User: What surface does this nanobody cover on its target, a winged helix-turn-helix domain-containing protein from unclassified Spirochaetota?

Target: MSKAAGEDRVVARIAECAETVAGALGEVGEINILRLSEYLGERSALTYQALGWLAHEGRIRYRQSESQVFVSLTEEEKRKHENDKSKRR

Starting nanobody: EVQLVESGGGLVQAGGSLRLSCAASGSIASIKIVGWYRQAPGKQRVVVASIFGDSFIKYSNSVKGRFTISRDNAKNTVYLQMNSLKPEDTAVYYCWLFRTTDKQYWGQGTQVTVSS

Model: It covers a mostly helical patch where the target's A24, V28, Y39 and L40 offer hydrophobic surface among the charged E27, R35, E38 and E42. The binder's CDR2 lies across this patch, with CDR1, CDR3 and some framework alongside. Numbering is sequential along each chain, not an antibody scheme. Every structure and binding outcome here comes from computation rather than experiment.

User: If G53D+F56N were the only difference from the starting nanobody, would binding remain the same?

Model: No, predicted binding falls sharply, and no reliable pose emerges. In CDR2, G53 grazes target E27 and V28, while F56 rests on target T20, G23, A24 and E27. Adding an acid near E27 or losing the ring could each be responsible.

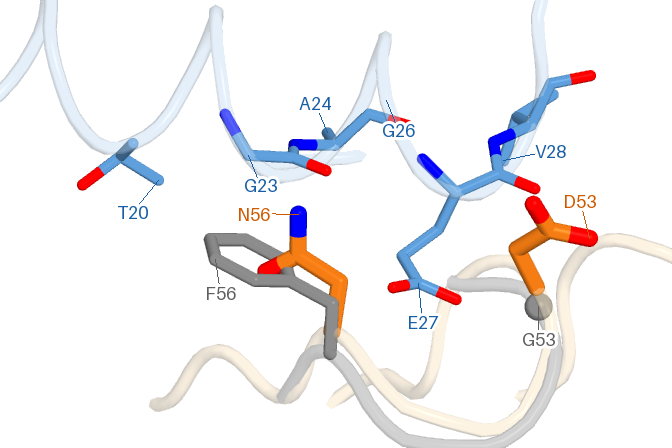
G53D+F56N overlaid on the earlier pose near target T20, A24, E27 and V28, with old side chains gray, new ones orange and target residues blue. Throughout, dashed lines are the polar contacts of just the one model drawn; the text follows the consensus of the predictions, so the two can differ.

User: With G53R alone, would the complex be more or less stable?

Model: Much less stable, by prediction, with no convincing pose. Arginine could complement target E27 in charge, so the likelier problem is that this position lacks room or needs glycine's backbone flexibility.

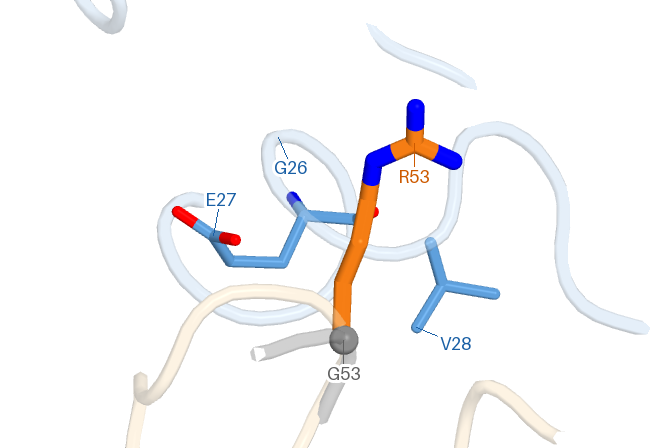
G53R overlaid on the earlier pose, beside target G26, E27 and V28.

User: Should I expect F98L to boost binding?

Model: Yes, a boost is predicted. This CDR3 position leans on target Y39 before and after, while framework V47 loses contact with target G41. The smaller leucine may fit the tyrosine more comfortably. This design becomes the parent sequence, the baseline for further swaps.

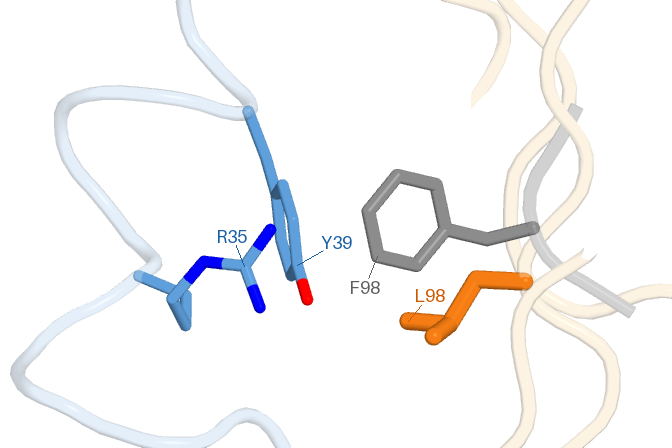
F98L beside target R35 and Y39.

User: If G53Y+K58W were the only change to the parent sequence, would binding hold steady?

Model: No, it is expected to drop steeply, with no dependable pose. Binder K58 normally lies against target T20 and L40, hydrogen-bonds to L40's backbone and pairs with target E42. Tryptophan cannot make that salt bridge, though losing G53 might be damaging enough.

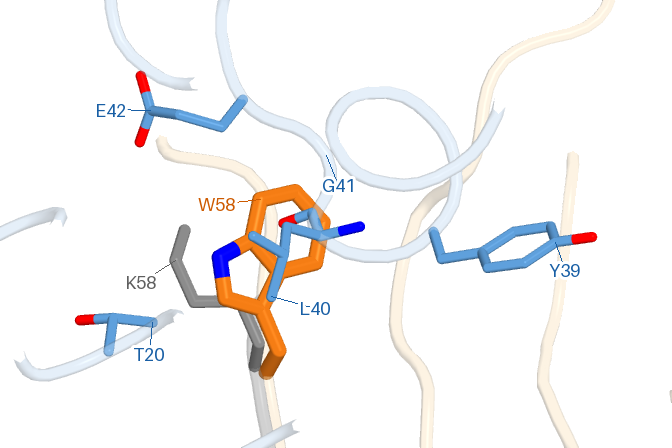
K58W overlaid on the earlier pose, near target T20, L40 and E42.

User: Would S30D+F56L make the complex more or less stable?

Model: More stable in the model, so both swaps join the parent sequence. Binder L56 keeps the ring's contacts with target G23 and A24 but gives up T20 and E27, and binder S55 gains a hydrogen bond to E27. CDR1 position 30 has no lasting contact either way. Neither swap can be credited alone.

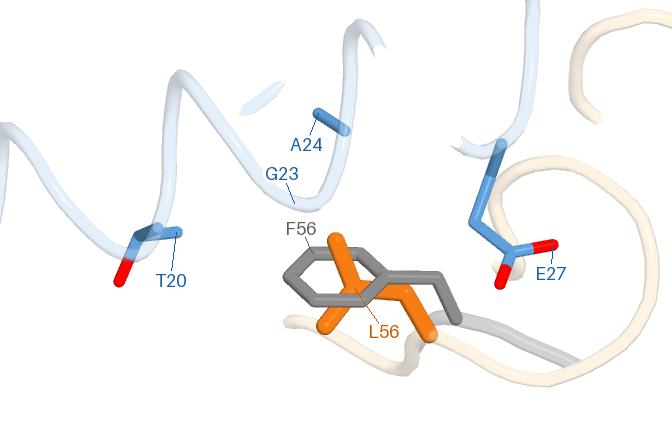
F56L beside target T20, G23, A24 and E27.

User: Is S50T+L98Y likely to boost binding?

Model: No, expect a decline. In CDR2, T50 preserves serine's hydrogen bond to the backbone of target Y39, and binder Y98 still touches that tyrosine. However, binder D54 and S55 lose their hydrogen bonds to target E27, perhaps because the added bulk shifts the loop.

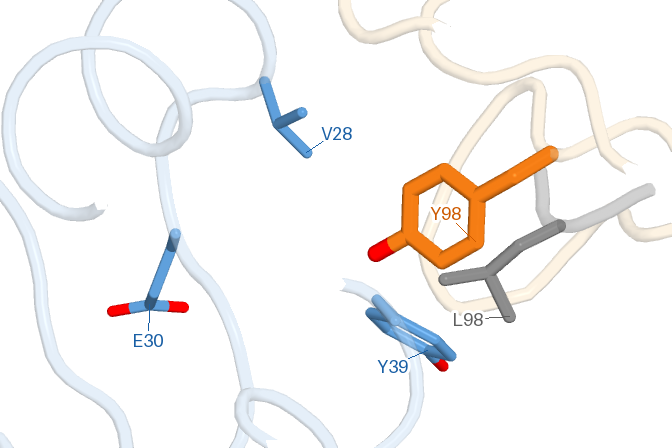
L98Y near target V28, E30 and Y39.

User: Would binding stay the same with F52H+D54K?

Model: No, modelled binding drops heavily, leaving no trustworthy pose. In the parent sequence, CDR2's F52 nestles among target A24, V28, I31, Y39 and L40, and D54 forms a salt bridge with target K85. A more polar ring and a reversed charge could both hurt.

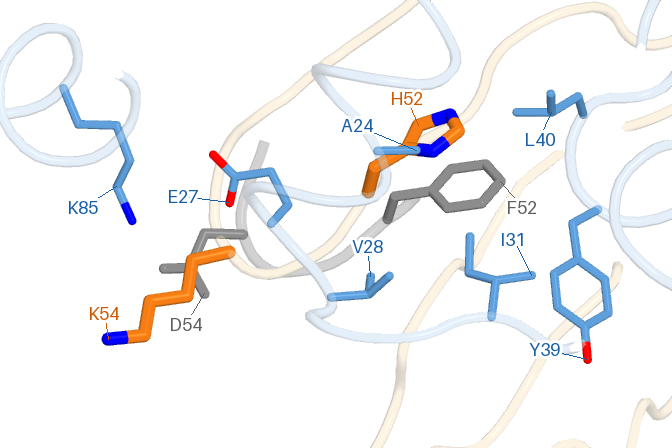
F52H+D54K among target A24, E27, V28, Y39 and K85.

User: If L56Y+K58E went in, would the complex gain or lose stability?

Model: It is predicted to lose a great deal, and its pose becomes uncertain. Tyrosine may crowd target G23 and A24, where leucine sits. Glutamate replaces a lysine lying on target T20 and L40 and may be repelled by target E42.

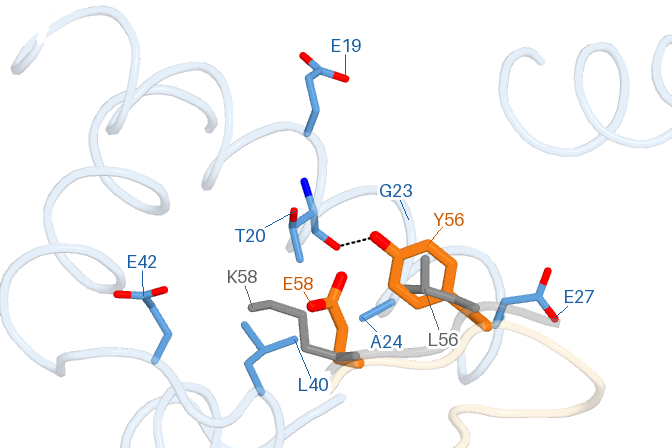
L56Y+K58E near target T20, G23, A24, L40 and E42.

User: Should I expect a boost from K58R?

Model: No, expect essentially no change. Arginine keeps lysine's packing against target T20 and L40, adding a hydrogen bond to L40's backbone and a salt bridge to target E42, both currently absent. These bring no clear benefit, so the parent sequence keeps lysine.

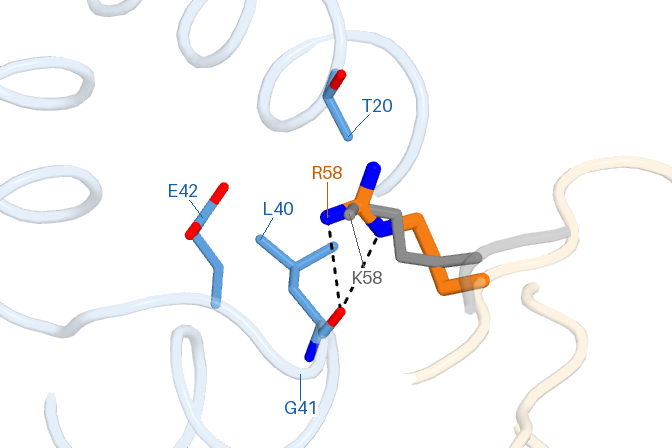
K58R beside target T20, L40 and E42.

User: If S50A+F52I were the only difference, would binding be unchanged?

Model: No, computed binding is far weaker. Alanine loses serine's hydrogen bond to the backbone of target Y39. Isoleucine reaches target A24 and E27 but abandons V28, I31, Y39 and L40, and binder S55 releases E27. Both swaps plausibly erode the central contact.

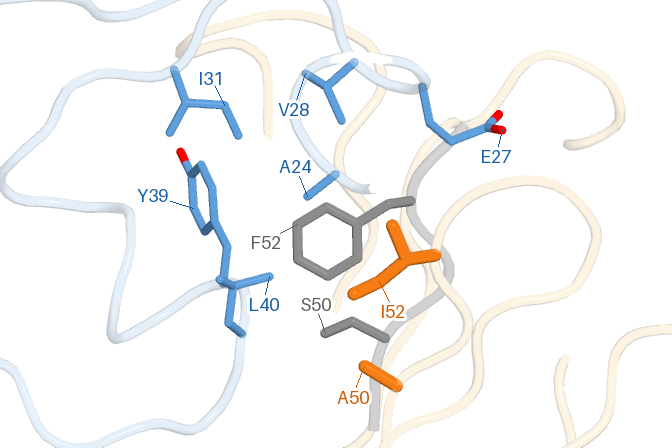
S50A+F52I among target A24, V28, I31, Y39 and L40.

User: Would K58R+Q104E leave the complex more or less stable?

Model: More stable, by prediction, and both enter the parent sequence. In CDR3, Q104 only brushes target R35 at this stage, whereas E104 forms a salt bridge with it. Binder R58 stays on target T20 and L40 and bonds to L40's backbone. Since K58R alone is neutral, the new charge pair probably supplies the gain.

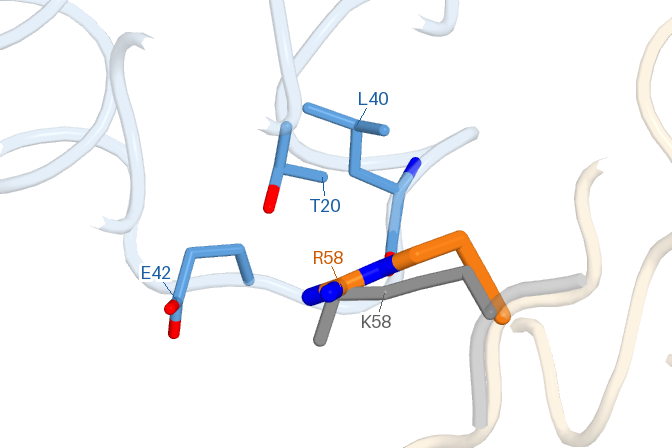
K58R against target T20, L40 and E42.

User: Should K32L+D54Q improve binding?

Model: No, a decline is expected. In CDR1, leucine retains contact with target V28 but loses lysine's hydrogen bond to the backbone of target E30. Binder Q54 forfeits aspartate's salt bridge to target K85 and its backbone hydrogen bond to target E27. Removing a negative charge near E27 apparently cannot compensate.

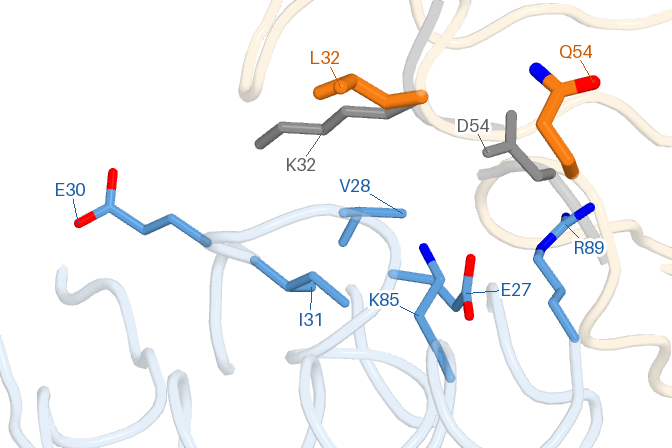
K32L+D54Q near target E27, V28, E30 and K85.

User: With L98R as the sole change, would binding remain the same?

Model: No, predicted binding decreases. Arginine still meets target Y39 and bonds to the backbone of target E30, but binder K32 loses its own bond there. Binder F52 also leaves target I31, and binder D54 loses its bond to target E27. The longer side chain seems to unsettle the surrounding interface.

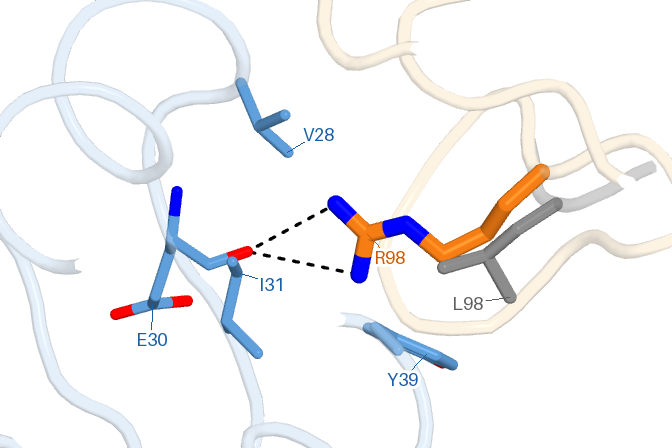
L98R beside target E30, I31 and Y39.

User: If G53Y+D102Y went into the binder, would the complex be more or less stable?

Model: Far less stable in the model, and the pose changes. CDR3 position 102 goes from skimming target F70 to lying on target A24, E27, V28 and Y39, while binder Y53 has no consistent contact. Tyrosine 102 thus takes over much of binder F52's site, apparently a poor trade.

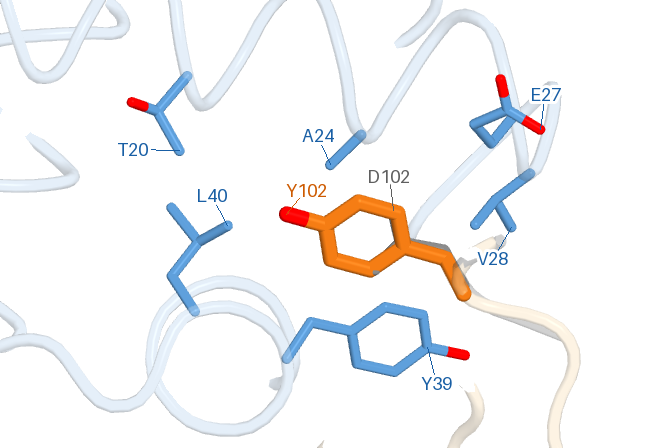
D102Y near target A24, E27, V28 and Y39, with the old binder overlaid on the new pose.

User: Can I expect a boost from I33L+S50R?

Model: No, expect a large decline. CDR1 position 33 still touches target Y39, and binder R50 keeps the bond to its backbone while adding one to target L40's. Binder K32 and F52 lose their holds on target E30 and I31, respectively. Arginine may be too bulky, but the contacts do not fully explain so large a loss.

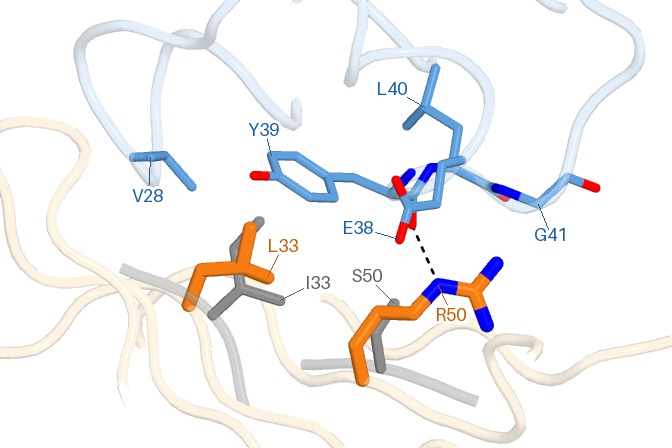
I33L+S50R near target V28, Y39 and L40.

User: If L56F+R58K were the only difference, would binding remain the same?

Model: Yes, predicted binding is about the same, and the parent sequence stands. Lysine matches arginine's contacts with target T20 and L40. Phenylalanine extends leucine's contact with target A24 to T20, G23 and E27 without evident benefit.

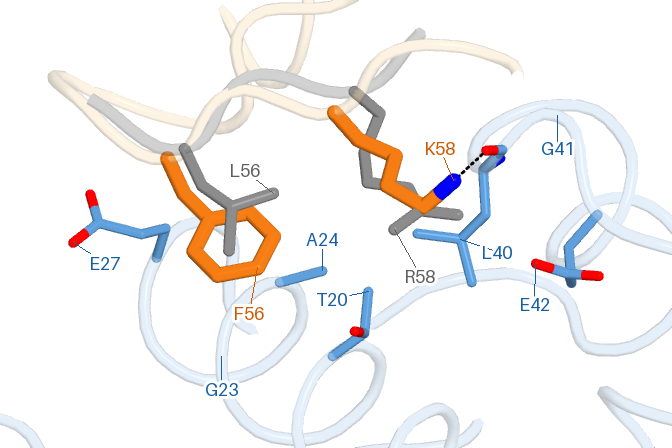
L56F+R58K beside target T20, A24, E27 and L40.

User: Would S55D+L56V make the complex more or less stable?

Model: About equally stable, as modelled, so neither is kept. Binder D55 trades serine's hydrogen bond to target E27 for a salt bridge with target R88, possibly offset by repulsion from E27. Valine touches target G23 and E27 instead of A24.

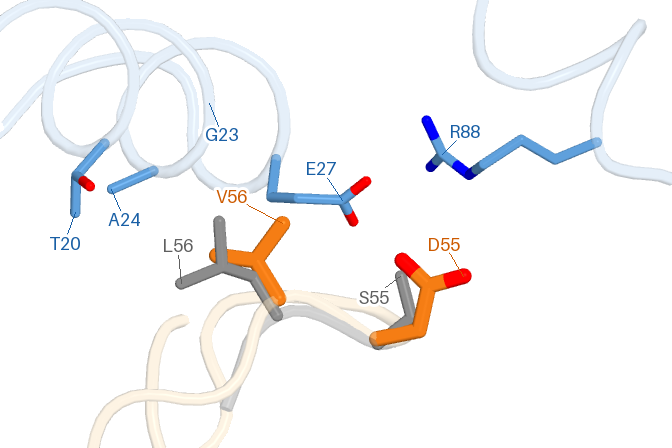
S55D+L56V near target G23, A24, E27 and R88.

User: Which design is best overall?

Model: The one carrying S30D+F56L+K58R+F98L+Q104E, which has a confidently modelled interface and is predicted to bind far better than the start.

Final nanobody: EVQLVESGGGLVQAGGSLRLSCAASGSIADIKIVGWYRQAPGKQRVVVASIFGDSLIRYSNSVKGRFTISRDNAKNTVYLQMNSLKPEDTAVYYCWLLRTTDKEYWGQGTQVTVSS

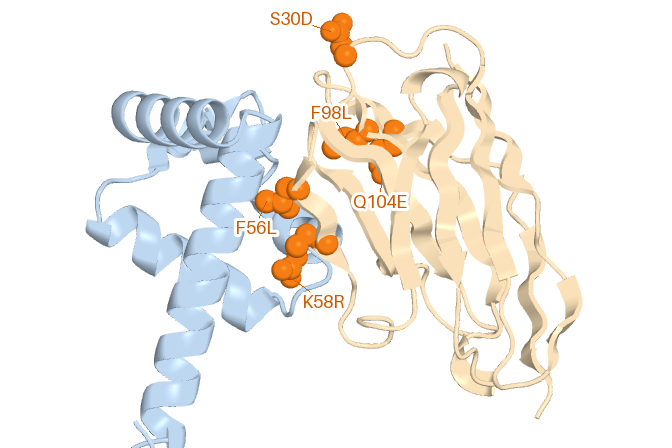
The whole final complex, with the target pale blue, the binder pale orange and side chains that differ from the start as orange spheres.

User: What does this target want from a binder?

Model: The predictions favor a hydrophobic center, with binder F52 among target A24, V28, I31, Y39 and L40, and binder I33, W96 and L98 around Y39. At 98, leucine does better than phenylalanine or arginine. They also favor glycine at 53 and a small hydrogen-bonding serine at 50.

Around that center, the favored design pairs binder E104 with target R35, binder D54 with target K85, and binder K32 with the backbone of target E30. Binder position 58 suits lysine or arginine, while 56 accommodates leucine, phenylalanine or valine.

The predictions argue against side chains at 53, bulk at 50, replacing F52, and removing the charges at 32, 54 or 58. Except at 53, those warnings rest on paired swaps, so each position's share remains uncertain.